# Side-chain swaps in a nanobody against a DUF3788 family protein

A tryptophan on a β-strand, with tyrosines and basic residues nearby, marks this site on a DUF3788 family protein from Christensenellaceae bacterium. The binder is a nanobody (VHH). All structures and binding outcomes here are computed, and none has been tested by experiment.

Target: MEKQLTDSAIYPDSSVIKQALGRHYEWYEKFMAGVSEKGLSAEWRYYNDSKSWLCKVVQKKKTVCWLSVWDTGLMLTFYFTEKTIEGINQLNI

Starting nanobody: QVQLVESGGGLVQPGRSLRLSCAASGYTFDDDEVAWYRQAPGKQRELVASIDVVGMTSYADSVKGRFTISRDNGKNTVYLQMNSLKPEDTAVYYCNVVEEDYWGQGTQVTVSS

Structure prediction before any mutation:
Amino acid sequence: MEKQLTDSAIYPDSSVIKQALGRHYEWYEKFMAGVSEKGLSAEWRYYNDSKSWLCKVVQKKKTVCWLSVWDTGLMLTFYFTEKTIEGINQLNI
Amino acid sequence: QVQLVESGGGLVQPGRSLRLSCAASGYTFDDDEVAWYRQAPGKQRELVASIDVVGMTSYADSVKGRFTISRDNGKNTVYLQMNSLKPEDTAVYYCNVVEEDYWGQGTQVTVSS
Repeated sequence: MEKQLTDSAIYPDSSVIKQALGRHYEWYEKFMAGVSEKGLSAEWRYYNDSKSWLCKVVQKKKTVCWLSVWDTGLMLTFYFTEKTIEGINQLNI
Repeated sequence: QVQLVESGGGLVQPGRSLRLSCAASGYTFDDDEVAWYRQAPGKQRELVASIDVVGMTSYADSVKGRFTISRDNGKNTVYLQMNSLKPEDTAVYYCNVVEEDYWGQGTQVTVSS
């Protein structure tokens, strides 16, 4: 299992993400459509600690989750606090 | 009353280091994203570094490898270690609690030979 999107000089536009995900790209498209449909926002940001680009999903400036790209697919990471639980519930997960 | 107070700015020669501090009062930001911004005269304010609730950090390309953001929740303080300073780093540096949009008054950093 190998993390993808590790070059900070290469912004993950749709073509970069499609190349990294291959057949799993359809899941990424569905996820991003769901984010938009629920009125949330998404922002790709390079994180020094992970040495990779992660997609930060935000509700009203509060981070709800991060999406990471791996050679085996997508991973969602959540951090539960009193401040984030409402945004997580809005994702219906 | 919430206050964010930046400190540690000053005048330094290129290649030197400074450490900025942002101390909060009236608000505990140990589960908030905190960011440093900077604004040079006549320019728009730009994001420099951020540290999120889980401790993950992100940096502007222009400072990557030279600057390090960190937090000490026991002191309710966030730091910006600035190494290998360049004249282009000259700006007023601001601390920001992203979720609540709280801002400090800024601290001046001047890098000049």

Residues are numbered sequentially along each chain, not by an antibody scheme. Every swap is in the nanobody, and each variant is built on and compared with the incumbent, the best design so far.

(1) D52L replaces a CDR2 aspartate that only grazes target Y47 and W66. The variant is expected to be a weaker binder than the starting design. It has no reliable docked position. Leucine could suit the aromatic rings, but target R45 and K56 are also close, so losing the negative charge may be the cost.

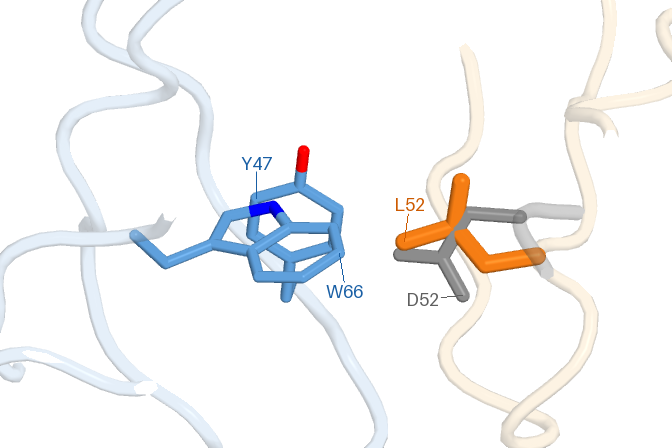
D52L beside target Y47 and W66, with the old side chain gray, the new one orange and target residues blue. Each close-up shows one of several predicted models, with close polar atoms joined by dashes; the text goes by what most predictions agree on, which may be fewer bonds.

(2) Y27Q/E99R changes a CDR1 tyrosine that hydrogen-bonds to target K83 and a CDR3 glutamate lying against target K62. A weaker binder is expected. The complex cannot be modelled with confidence. Arginine may be repelled by the target's lysines, although the loss of the tyrosine could also contribute.

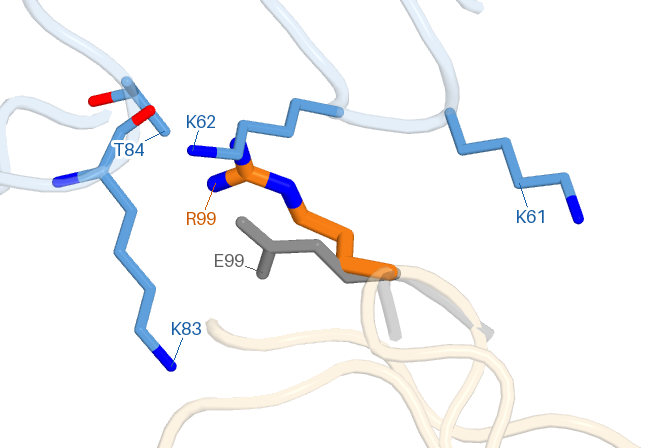
E99R, overlaid on the earlier design's pose, with target K61, K62, K83 and T84.

(3) D31W/E33H removes two CDR1 acids: D31 is salt-bridged to target K83, and E33 to target R45 and K56. This variant is expected to be a weaker binder. No dependable pose emerges. Neither new side chain can replace those ion pairs, and tryptophan adds bulk, but the two effects cannot be separated.

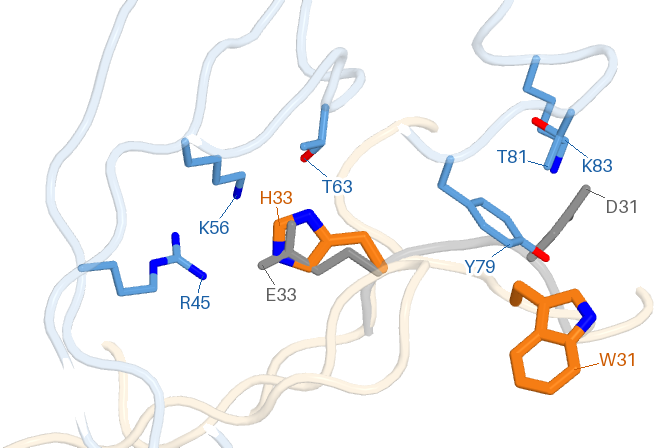
D31W/E33H, overlaid on the earlier design's pose, with target R45, K56, T63, Y79, T81 and K83.

(4) F29I/D30S/V53E alters two CDR1 residues with no lasting target contact and a CDR2 valine resting on target Y79. The variant is expected to bind about as well as the incumbent, which stays. E53 still rests on Y79, I29 and S30 remain uninvolved, and binder D31 loses its salt bridge to target K83. That bridge may be dispensable, unless another change offsets its loss.

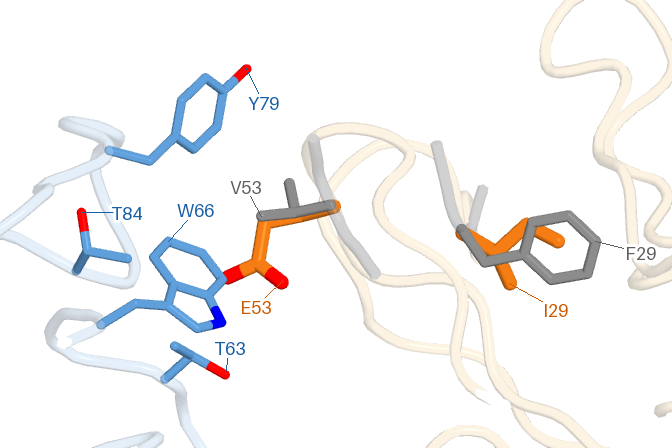
V53E and F29I, shown with target T63, W66, Y79 and T84.

(5) D52E/M56L lengthens the aspartate that grazes target Y47 and W66 and replaces a methionine packed against target Y47, L54 and W66. The result is expected to be a stronger binder and becomes the incumbent. E52 forms salt bridges with target R45 and K56, hydrogen-bonds to Y47 and lies against both rings, while L56 contacts target Y47 and D49. Glutamate's extra methylene plausibly brings the charge within reach of the basic pair, though neither swap is tried alone.

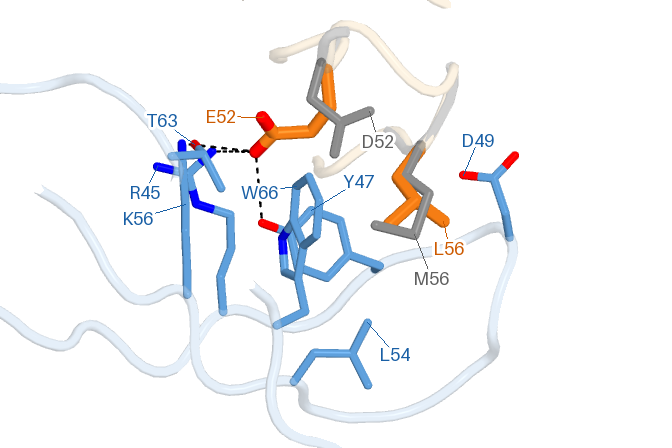
M56L and D52E among target R45, Y47, D49, L54, K56, T63 and W66.

(6) E52D/S58D/V98I shortens the glutamate bridging target R45 and K56. It also replaces S58, which touches target R45 and Y47 and hydrogen-bonds to the Y46 backbone, and V98, which brushes target K61. A much weaker binder is expected. Its placement on the target is uncertain. Aspartate at 52 probably falls short of the basic pair, and at 58 it would be a poor partner for a backbone carbonyl.

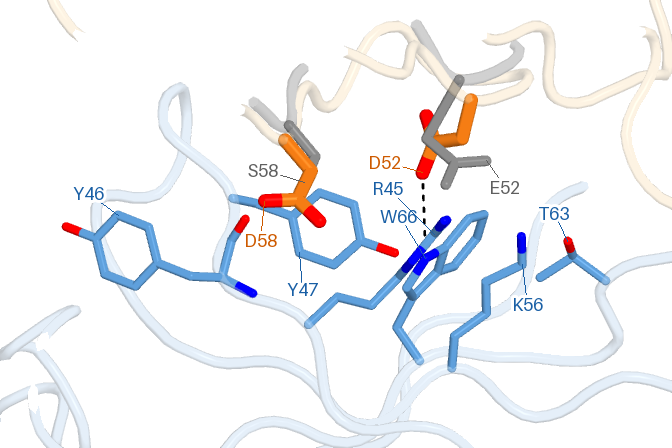
E52D and S58D with target R45, Y46, Y47, K56, T63 and W66.

(7) E52G/S58D/E99Y changes the same two CDR2 residues, along with E99, which in the incumbent forms salt bridges with target K62 and K83. This combination is expected to be a far weaker binder. The model finds no convincing way to dock it. Two acids facing basic residues disappear together, a likely cause, although S58D may share the blame.

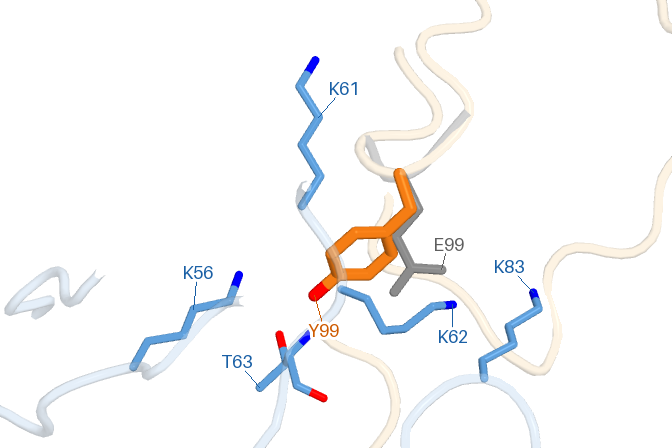
E99Y, overlaid on the earlier design's pose, with target K56, K61, K62, T63 and K83.

(8) E33K reverses the charge of the CDR1 glutamate paired with target R45 and K56. With this single swap, the nanobody is expected to be a much weaker binder. No trustworthy pose remains. Lysine presumably turns attraction into repulsion, which suggests that the basic pair needs an acid here even with binder E52 present.

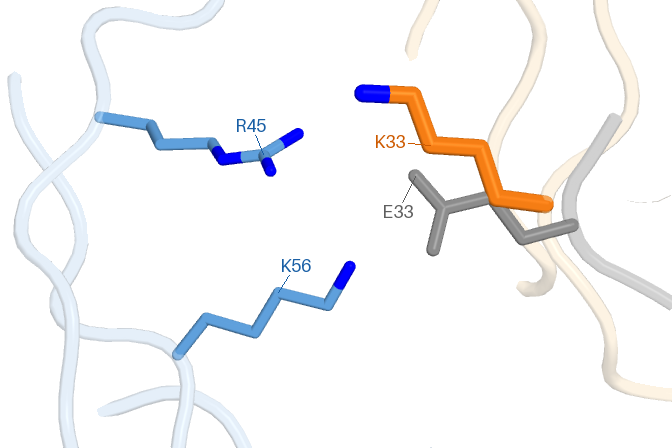
E33K with target R45 and K56.

(9) Y59S replaces a CDR2 tyrosine that leans on target N48. The variant is expected to be a stronger binder and takes over as incumbent. S59 hydrogen-bonds to N48, and binder T57 gains a hydrogen bond to the same residue. A small hydroxyl side chain seems to suit this loop asparagine better than a bulky ring.

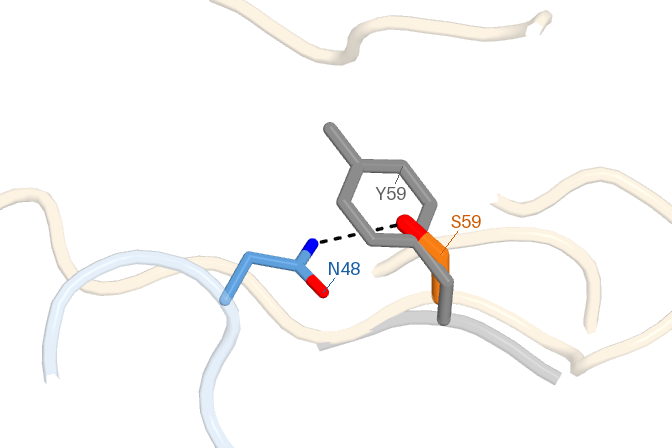
Y59S next to target N48.

(10) L56H/T57K/S58W rewrites three consecutive CDR2 residues. L56 packs against target Y47, D49 and W66, T57 hydrogen-bonds to target N48 and D49, and S58 touches target R45 and bonds to the Y46 backbone. The expectation is a far weaker binder. H56 adds contact with L54 and a hydrogen bond to D49, but K57 keeps only its backbone bonds and W58 hardly reaches Y46 and N48. Losing both hydroxyls probably outweighs anything histidine offers.

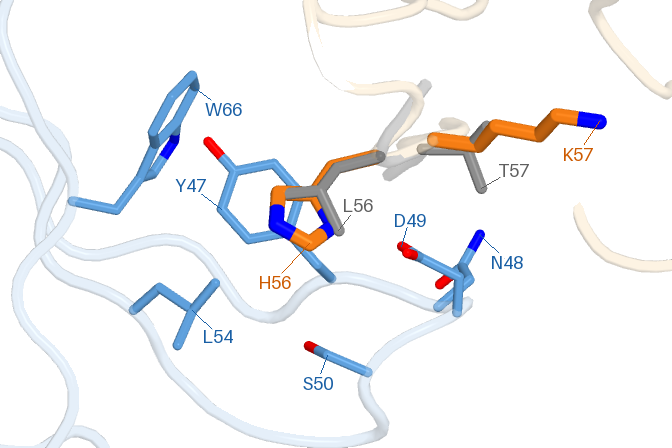
L56H and T57K with target Y47, N48, D49, S50, L54 and W66.

(11) D30S/D31L/V53F changes D30, which has no steady partner, D31, salt-bridged to target K83, and V53, which rests on target Y79. This variant is expected to be a much stronger binder and is the new incumbent. L31 lies along target T81, E82 and K83, F53 spreads across target T63, Y79, T81 and T84, and S30 stays uninvolved. Binder E100 gains a salt bridge to K83, while binder E99 loses its bridge to K62. Broader nonpolar packing is the likely benefit, though no single swap can be credited.

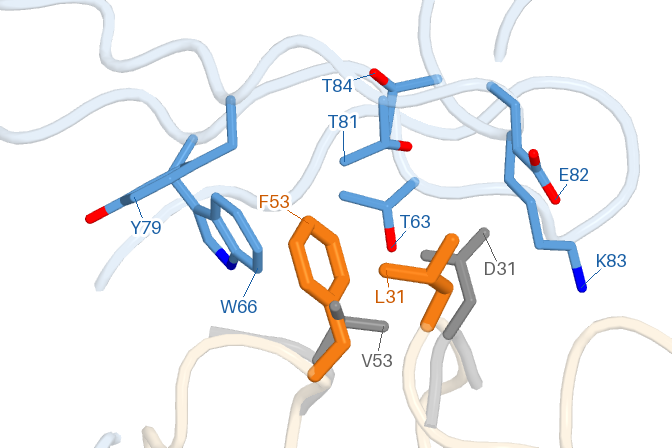
D31L and V53F with target T63, W66, Y79, T81, E82, K83 and T84.

(12) E52D/S59Y restores two starting residues, replacing the glutamate that bridges target R45 and K56 and the serine bonded to target N48. It is expected to be a much weaker binder. D52 retains only contact with target W66, and Y59 leans on N48 without a hydrogen bond. Binder T57 loses its side-chain bond to N48, and binder E99 its bridge to K83. The result is consistent with needing reach at 52 and a small polar residue at 59.

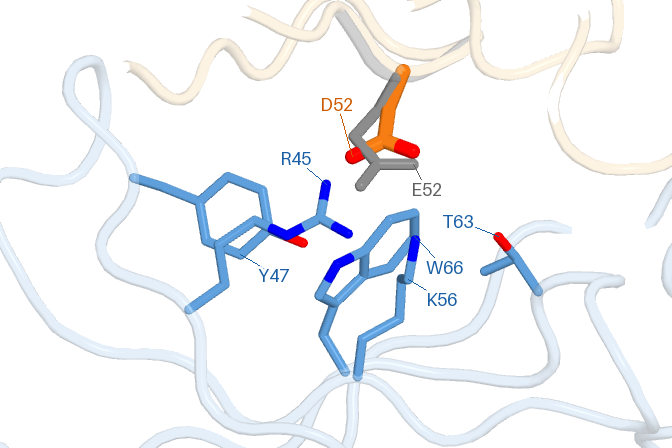
E52D with target R45, Y47, K56, T63 and W66.

(13) V54Y/S59K/V98E replaces a valine nestled against target W66 and Y79, the serine bonded to target N48, and a valine that brushes target K61. Here a far weaker binder is expected. There is no credible docked model. Tyrosine may crowd the two rings and lysine may disturb the bonds to N48, but the cause is unresolved.

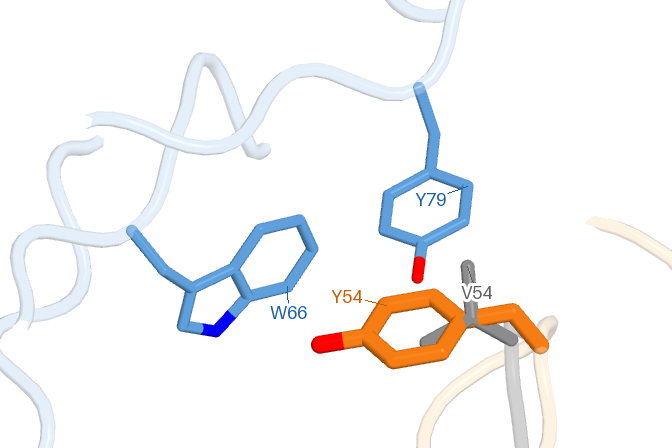
V54Y with target W66 and Y79.

(14) S50T/L56E changes a CDR2 serine hydrogen-bonded to target R45 and the leucine against target Y47 and D49. The pair is expected to yield a much weaker binder. T50 scarcely touches R45. E56 keeps the packing and hydrogen-bonds to the target's own S50, but places its charge beside D49, and binder T57 loses its bonds to that aspartate. Repulsion and the missing bond to R45 are both plausible causes.

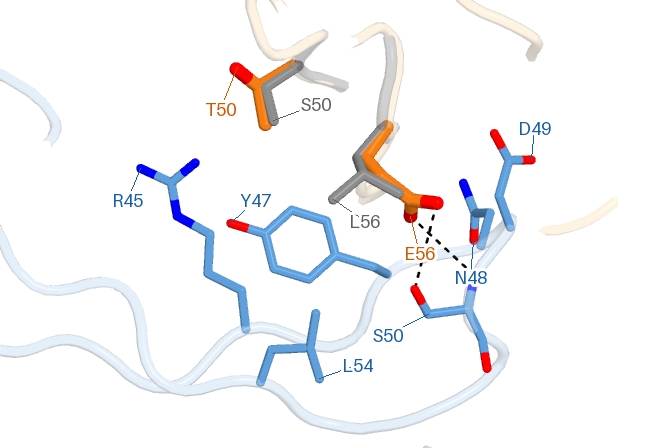
L56E and S50T with target R45, Y47, N48, D49, S50 and L54.

(15) D32S/S50I replaces a CDR1 aspartate salt-bridged to target K83 and the serine bonded to target R45. The variant is expected to be a weaker binder. S32 holds K83 by a hydrogen bond only, I50 makes little contact with R45, and binder E99 loses its bridge to K83. Weaker charge pairing may matter, and both β-branched residues tried at 50 miss the bond that serine makes.

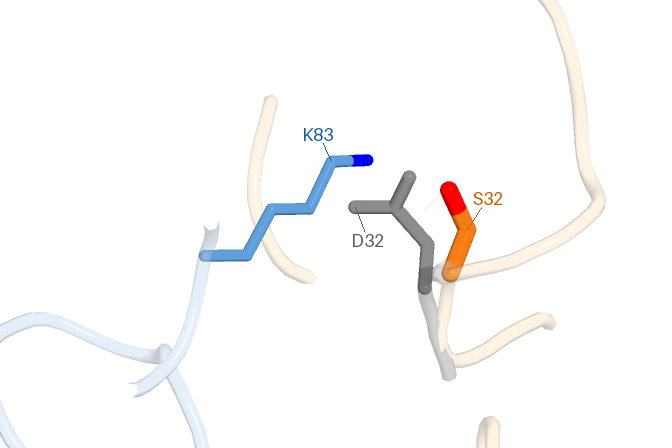
D32S beside target K83.

(16) G55P replaces a CDR2 glycine in marginal contact with target D49. Predicted binding is essentially unchanged, and the incumbent stays. P55 is just as peripheral, binder L56 trades contact with D49 for target W66, and binder F53 leaves target T81. The loop appears to tolerate proline without profiting from it.

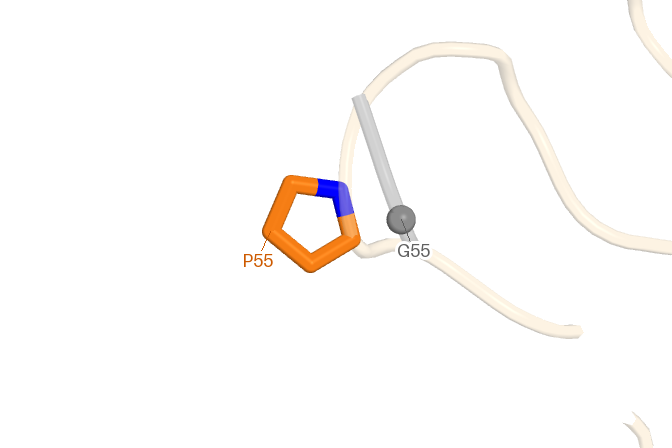
Close-up of G55P, with no target residue near enough to be drawn.

The best design overall is variant 11, which carries D30S/D31L/D52E/V53F/M56L/Y59S. Its interface is modelled with confidence, and it is expected to be a much stronger binder than the starting nanobody.

Final nanobody: QVQLVESGGGLVQPGRSLRLSCAASGYTFSLDEVAWYRQAPGKQRELVASIEFVGLTSSADSVKGRFTISRDNGKNTVYLQMNSLKPEDTAVYYCNVVEEDYWGQGTQVTVSS

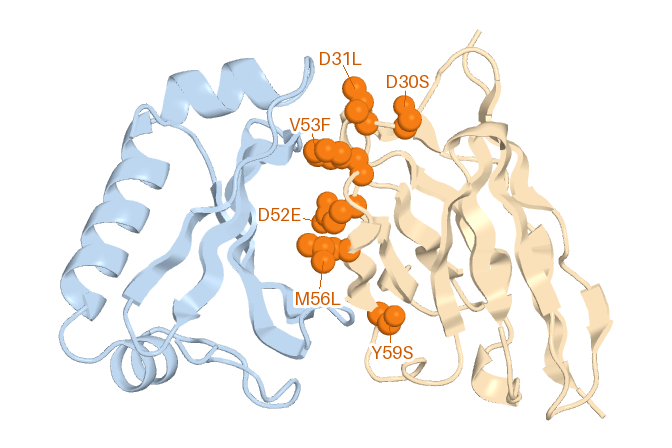
The final complex, with the target pale blue, the binder pale orange and side chains that differ from the start as orange spheres.

The predictions favor a binder that meets the target's basic residues with acids. Glutamates at binder positions 33 and 52 engage target R45 and K56, with the longer acid apparently needed for reach at 52. Binder D32, E99 and E100 gather around target K83, and binder D101 pairs with target K61.

They also favor nonpolar packing alongside these charges: binder L31 and F53 together cover the target surface around Y79 and T81, binder V54 sits against W66, and binder L56 against Y47. Small hydroxyl side chains at binder positions 50, 57, 58 and 59 supply hydrogen bonds along the target stretch from R45 to D49.

The changes to avoid are a positive charge at 33 and leucine at 52. On the less certain evidence of combined swaps, the predictions also disfavor aspartate or glycine at 52, losing the acid at 32 or 99, an acid at 56 beside target D49, tyrosine at 54, and bulkier or charged replacements for the small hydroxyl residues.